Target, a YdhG-like domain-containing protein from Youngiibacter: MADKPKTVEEYVEALPENARRHFMEMMAILSETAPEASISLKWGTPAFSYDRILFTVAAYKKHMNFCPTPSVISECRDELISQKVTDCALQIPYDKPIPAETVRKLAECRIKDLVENDARWM

Starting binder, a 121-residue nanobody: QVQLQESGGGLVQPGGSLRLSCAASGRTSRTPLMSWFRQAPGKEREFVATAIAGRDLRFYADSVQGRFTVSRDNAKNTVYLQMNSLKPEDTAVYYCAIGLAGYSYYEDDYWGQGTQVTVSS

A model of the two together, with the target as the first chain:
């Protein structure tokens, strides 16, 4: 049996090919937006962090979830009209392009929320 | 436009090593994801390895894990592929590609011309 991933690299390399490429693009977008954030696994999920978690990205069978917090999802609802969301996450199907400007906006909103208000991730 | 120039291909015996280089030039201010792909005769182009700019994150296809190493020199906007323990099935044209955040990284506009790697006795 394969062990659970211990690094972000192991997590991504264990993904199916279609998910892997999409996930790598997501990692690149978030790395550009938060270049000083650390990247690690939190509860088995890739997470970008300052002192607190900024956001996570979790891969599922046919989509990945980008979670910038419930507060950011709620606050940025207007930006998300054409997107599939949960209470805490933007859902990004692997068969559609990543909505990069939306992702950057949500990530920036989360960064601002943490930096200015010391907002907890959840 | 971004222009990619691959180099370093050649003929090598099984078990040998080669180092490929890919320099990106042009007007893009960012190369957030630089990748290597390869295409063997009669086969579809397949992913080999990638490096994300500004991070120590690298990803590899299962077939090359442990044998190939991708690296970047951000000052030169250049990505390298160190290929060790080469096998005949590694014979292919190797292509460099770059991605722009939020767009398909693997469209025709972002590929080099390719460099031939041949592994044979």
């Amino acid at each position: 049996m394969a062990d659970k991933p211990k690094t972000v690299e192991e997590y991504v390399e264990a993904l199916p090919e279609n998910a892997r490429r999409h996930f790598m693009e997501m990692m690149a977008i978030l790395s550009e937006t938060a270049p000083e954030a650390s990247i690690s696994l939190k509860w088995g999920t890739p997470a970008f962090s300052y002192d607190r978690i900024l956001f996570t990205v979790a891969a599922y069978k046919k989509h990945m979830n980008f979670c910038p917090t419930p507060s950011v999802i709620s606050e940025c609802r207007d930006e998300l009209i054409s997107q599939k969301v949960t209470d805490c996450a933007l859902q990004i199907p692997y068969d559609k392009p990543i909505p990069a400007e939306t992702v950057r906006k949500l990530a920036e909103c989360r960064i601002k929320d943490l930096v200015e208000n010391d907002a907890r991730w959840m | 436009q971004v222009q990619l120039q691959e180099s370093g291909g050649g003929l090598v015996q099984p078990g040998g090593s080669l180092r490929l280089s890919c320099a990106a030039s042009g007007r893009t201010s960012r190369t957030p994801l630089m990748s290597w792909f390869r295409q063997a005769p009669g086969k579809e182009r397949e992913f080999v390895a990638t490096a994300i700019a500004g991070r120590d994150l690298r990803f590899y296809a299962d077939s090359v894990q442990g044998r190939f190493t991708v690296s970047r020199d951000n000052a030169k906007n250049t990505v390298y592929l160190q290929m060790n323990s080469l096998k005949p099935e590694d014979t292919a044209v190797y292509y460099c590609a770059i991605g722009l955040a939020g767009y398909s990284y693997y469209e025709d506009d972002y590929w080099g011309q390719g460099t031939q790697v041949t592994v044979s006795s």

The target site spanned helical residues from V8 to E32, rich in glutamates and including R21 and M24, along with loops around P35 and P97. Numbering is sequential along each chain and follows no antibody scheme. All structures and binding effects here came from computation, not experiment. Each variant was compared with the parent sequence, the best design up to that point.

## Variant 1: T50V

T50V replaced a hydroxyl with a methyl group in the binder's CDR2. The starting binder had no reliable pose, so the contacts of T50 were unknown. Under T50V, predicted affinity hardly moved. The pose remained uncertain, and T50 stayed.

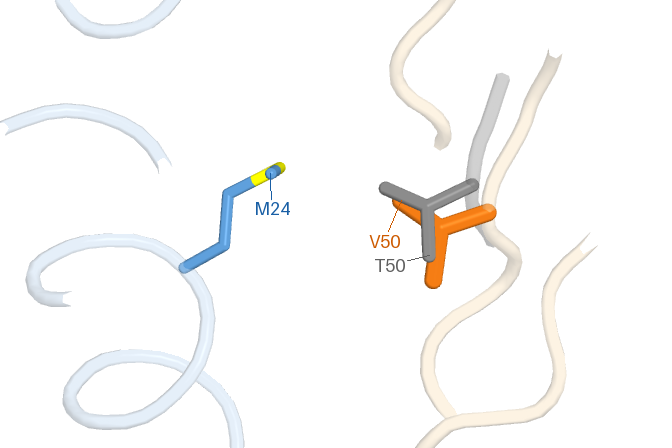
T50V near target M24, with the old side chain in gray, the new one in orange and target residues in blue. These views use one predicted model apiece and draw its polar contacts as dashes; the text counts only contacts that most of the models share.

## Variant 2: L57E

L57E put a negative charge in place of a CDR2 leucine whose partners were also unknown. Predicted binding went down relative to the parent sequence. Glutamate might suit such an acidic surface poorly, but no dependable pose supported that inference. L57 was kept.

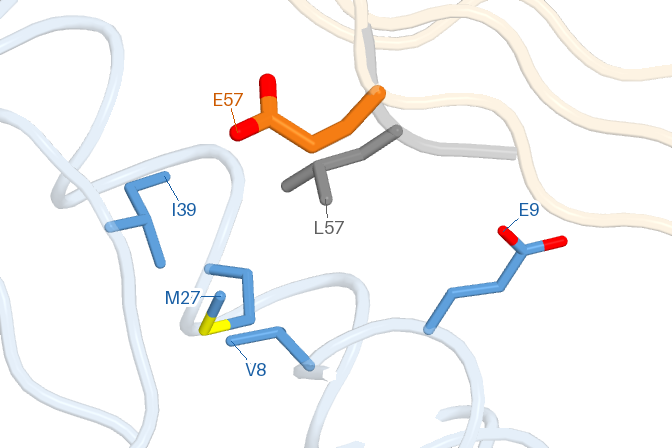
L57E with target V8, E9, M27 and I39.

## Variant 3: R55K

R55K kept the positive charge at another CDR2 position with no established contacts. The R55K variant was predicted to bind the target worse. With the pose still unresolved, the loss went unexplained, and R55 remained.

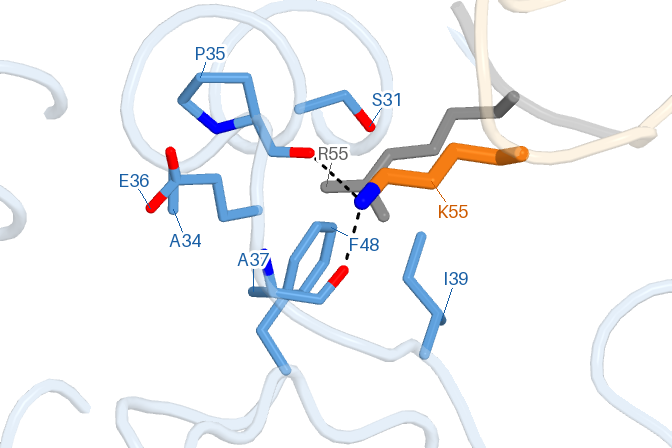
R55K with target S31, A34 to A37, I39 and F48.

## Variant 4: Y105G

Y105G removed an aromatic side chain, its contacts likewise undefined, from CDR3. The modelled complex held together far more tightly than that of the parent sequence. A credible pose emerged, with the binder's G105 backbone hydrogen-bonded to target R21. Something about the tyrosine may have kept the loop from settling. This variant became the parent sequence.

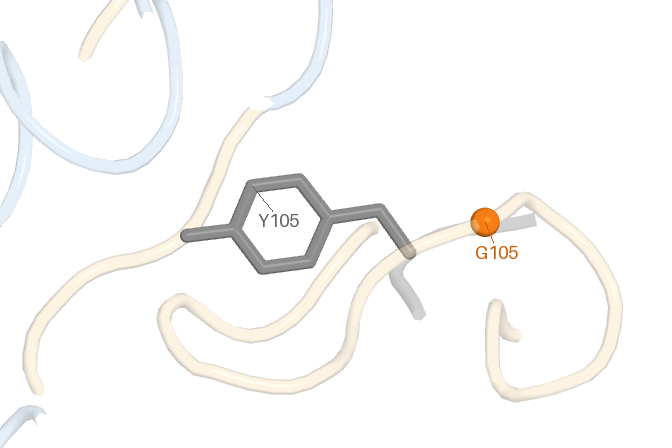
Y105G, with the old binder overlaid on the new pose and no target residue near enough to draw.

## Variant 5: Y103S

Y103S shortened a CDR3 residue that only grazed target R21 and E25. Under this mutation, computed affinity moved upward. S103 formed a hydrogen bond with target R21, and binder P32 met target E25, while binder L57 left target M27. The ring had probably fitted this polar spot awkwardly. Y103S was carried forward.

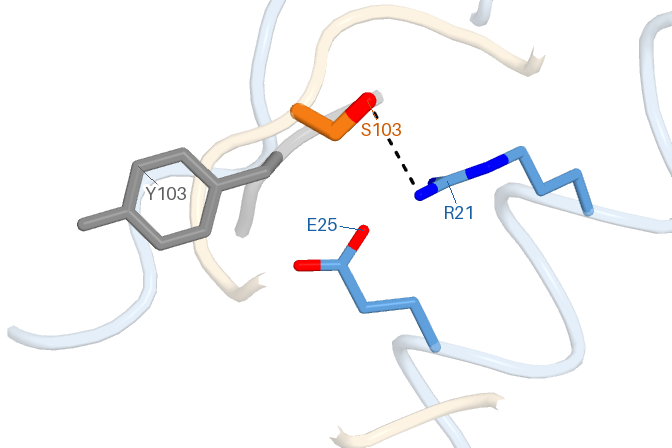
Y103S with target R21 and E25.

## Variant 6: S104M and Y106M

This variant placed two methionines in CDR3. Binder S104 had lightly brushed target H22, Y94, K96 and P97, while Y106 had rested against target E17 and R21.

Predicted binding fell below that of the parent sequence. M104 lay against target D95, K96 and P97, but M106 scarcely reached R21. Binder P32 and I52 also lost contact with target E25 and M24, respectively. Losing the broad tyrosine ring may have mattered, though neither mutation was isolated. Both were dropped.

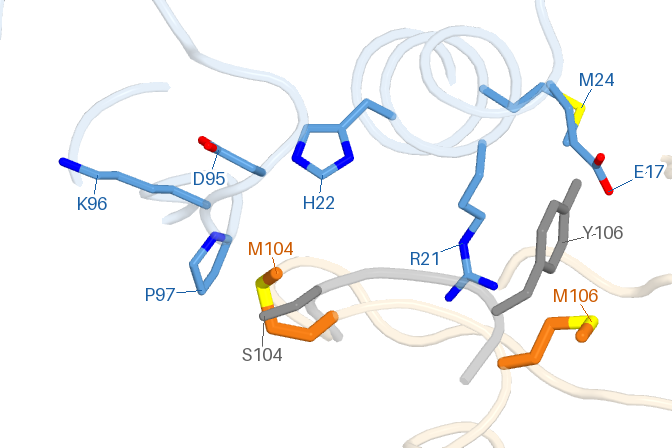
S104M and Y106M with target E17, R21, H22, M24 and D95 to P97.

## Variant 7: S103R

S103R introduced a long, charged side chain where the binder's serine had hydrogen-bonded to target R21. The variant was expected to bind about as well as the parent sequence. R103 only skimmed target R21, H22, E25 and P97, suggesting that the serine's bond was dispensable and a flexible side chain could be accommodated. S103 stayed.

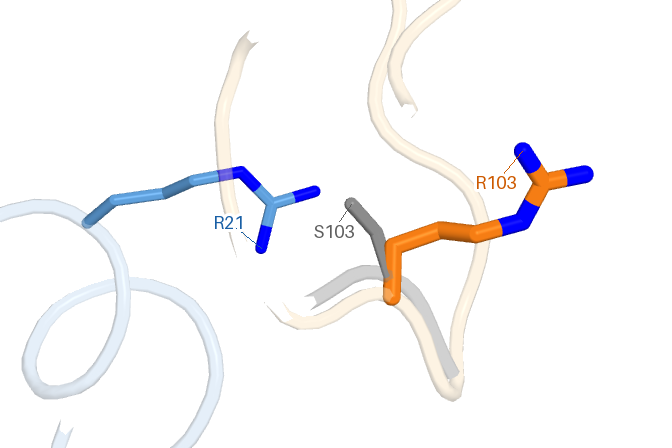
S103R beside target R21.

## Variant 8: R55G

R55G removed a CDR2 side chain that lay against target S31 and I39 and hydrogen-bonded to S31 and the backbone of A34, P35 and A37. The modelled complex was about as tight as before. G55 kept only a faint contact with target S31. The contacts did not explain this tolerance, a reminder that a well-connected residue need not be essential. R55 was retained.

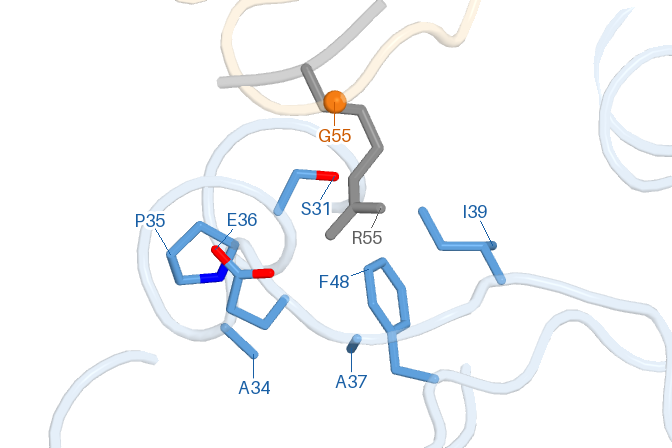
R55G with target S31, A34 to A37, I39 and F48.

## Variant 9: G99D

G99D added an acidic side chain to CDR3, where glycine had made slight contact with target R21. Under G99D, predicted affinity dropped sharply.

D99 formed a salt bridge with target R21 but also pressed against the like-charged E25. Binder F47 and R55 gained contacts, whereas P32, L33 and I52 lost theirs with target E25, R21 and M24, respectively. Repulsion and crowding probably outweighed the salt bridge, and G99 remained.

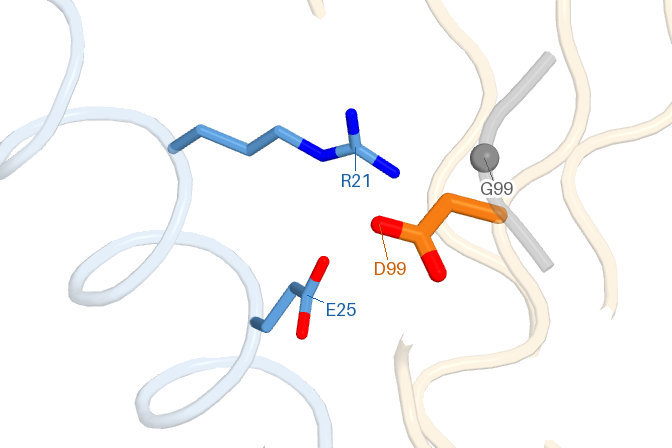
G99D with target R21 and E25.

## Variant 10: G54H and G105F

Here two binder glycines received rings. G54 in CDR2 had been in marginal contact with target S31 and E32, and G105 in CDR3 with target R21. Computed binding rose relative to the parent sequence.

H54 settled against target S31 and E32, and F105 against target H22, D95, K96 and P97. Binder S104 gained a hydrogen bond to the backbone of target I98, although P32, I52 and G102 gave up contacts with target M24 or E25. Covering more surface probably helped, but neither mutation could be credited alone. Evidently position 105 could hold a ring, at least one lacking tyrosine's hydroxyl in this altered loop. Both mutations entered the parent sequence.

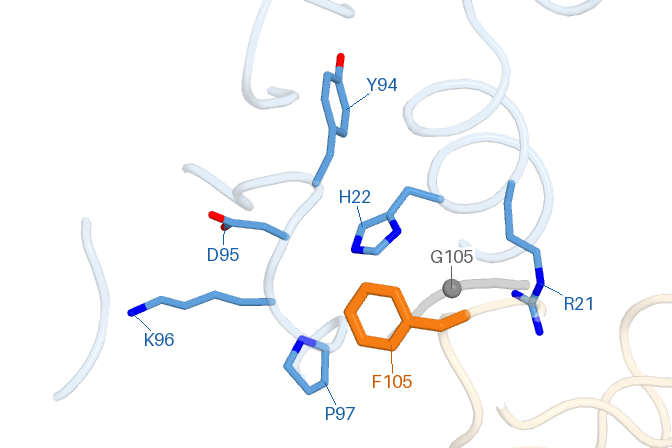
G105F with target R21, H22 and Y94 to P97.

## Variant 11: S103G and S104E

These mutations replaced neighboring CDR3 serines. S103 had hydrogen-bonded to target R21 through both side chain and backbone. S104 had touched target P97 and hydrogen-bonded to E25 and the I98 backbone.

The variant was predicted to bind far worse. Both new residues merely grazed target P97, and binder I52 left target M27. New hydrogen bonds from binder R55 and G102 did not compensate. Glutamate may have been repelled by target E25, or glycine may have loosened the loop. Both serines stayed.

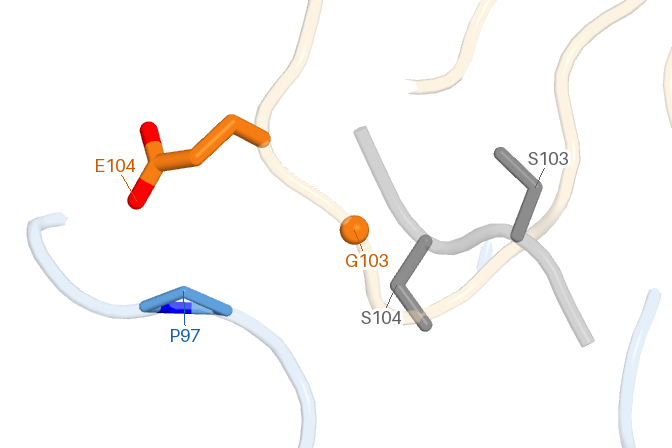
S103G and S104E near target P97, with the old binder overlaid on the new pose.

## Variant 12: Y106R

Y106R exchanged the CDR3 ring lying against target E17 and R21 for a positive charge. The modelled complex was much weaker than that of the parent sequence.

R106 found no lasting partner. Binder F47 and R55 gained contacts, but H54 left target S31, and S104 lost its bond to target I98. Together with the methionine variant, this suggested that the ring helped seat CDR3. Target R21 may also have repelled the arginine. Y106 was kept.

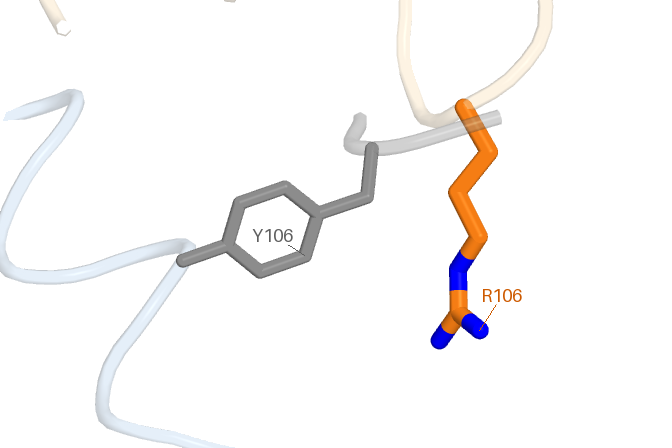
Y106R, with the old binder overlaid on the new pose and no target residue within drawing range.

## Variant 13: R30H

R30H altered a CDR1 arginine that formed a salt bridge with target E32 while sitting near the like-charged target R104. Predicted affinity was essentially unchanged. H30 made no persistent contact, so the arginine's attraction and repulsion may have roughly cancelled. The parent sequence stood.

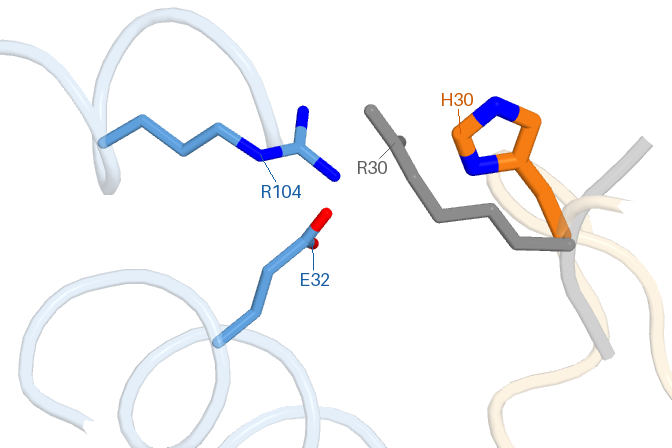
R30H with target E32 and R104.

## Variant 14: R30W

R30W replaced the same arginine, paired with target E32, with a large aromatic residue. Computed binding stayed level with the parent sequence. W30 lay against target A28, I29 and E32, yet three quite different side chains had now fared alike, implying that this position contributed little. R30 remained.

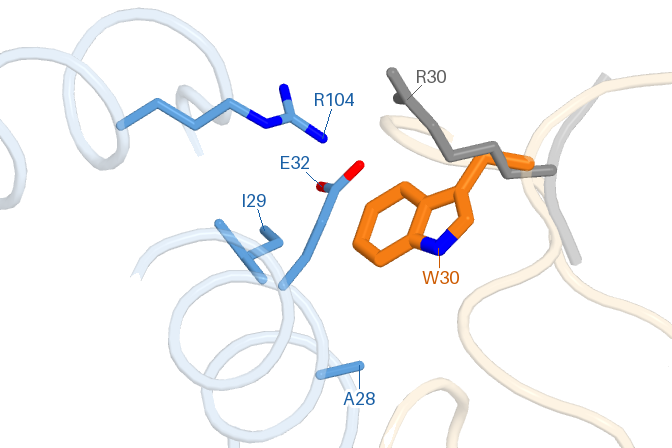
R30W with target A28, I29, E32 and R104.

## Variant 15: L33Y

L33Y enlarged a CDR1 leucine nestled against target R21, M24 and E25. The variant was predicted to bind the target far worse, and no trustworthy pose remained. Tyrosine was probably too bulky for this central position. L33 was kept.

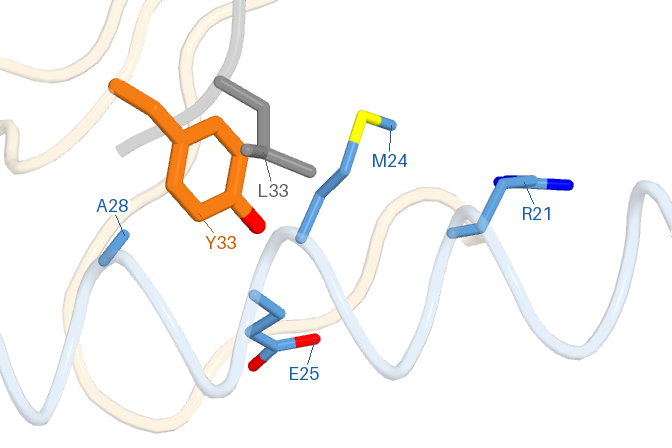
L33Y with target R21, M24, E25 and A28.

## What the target wants from a binder

The best design came from variant 10. It differed from the start by G54H, Y103S and Y105F and was predicted to bind far better, with a confidently modelled interface.

Final sequence: QVQLQESGGGLVQPGGSLRLSCAASGRTSRTPLMSWFRQAPGKEREFVATAIAHRDLRFYADSVQGRFTVSRDNAKNTVYLQMNSLKPEDTAVYYCAIGLAGSSFYEDDYWGQGTQVTVSS

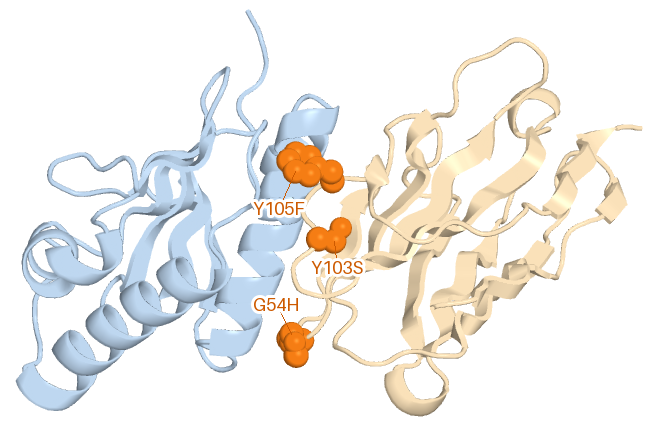
The final complex, with the target in pale blue, the binder in pale orange and side chains differing from the start as orange spheres.

The predictions favored a close fit around target R21, M24 and E25. On the binder, that meant leucine at 33, glycine at 99 and tyrosine at 106. They also favored a small hydrogen-bonding residue at 104, with serine or arginine at 103. Phenylalanine at 105, against the target's P97 loop, and histidine at 54, against target S31 and E32, were favored as a pair.

Binder T50, I52 and F59 covered target M24 and its neighbors, and D109 formed a salt bridge with target R21, though these contacts were not shown to be necessary. Position 30 was permissive, and 55 tolerated glycine in the docked binder.

The predictions argued against extra bulk at binder position 33, arginine at 106, and tyrosine at 103 or, in the original loop, 105. They also disfavored acidic residues at 99 and, less certainly, at 57 and 104. On this surface, a charge that found one partner could still land beside a neighbor that repelled it.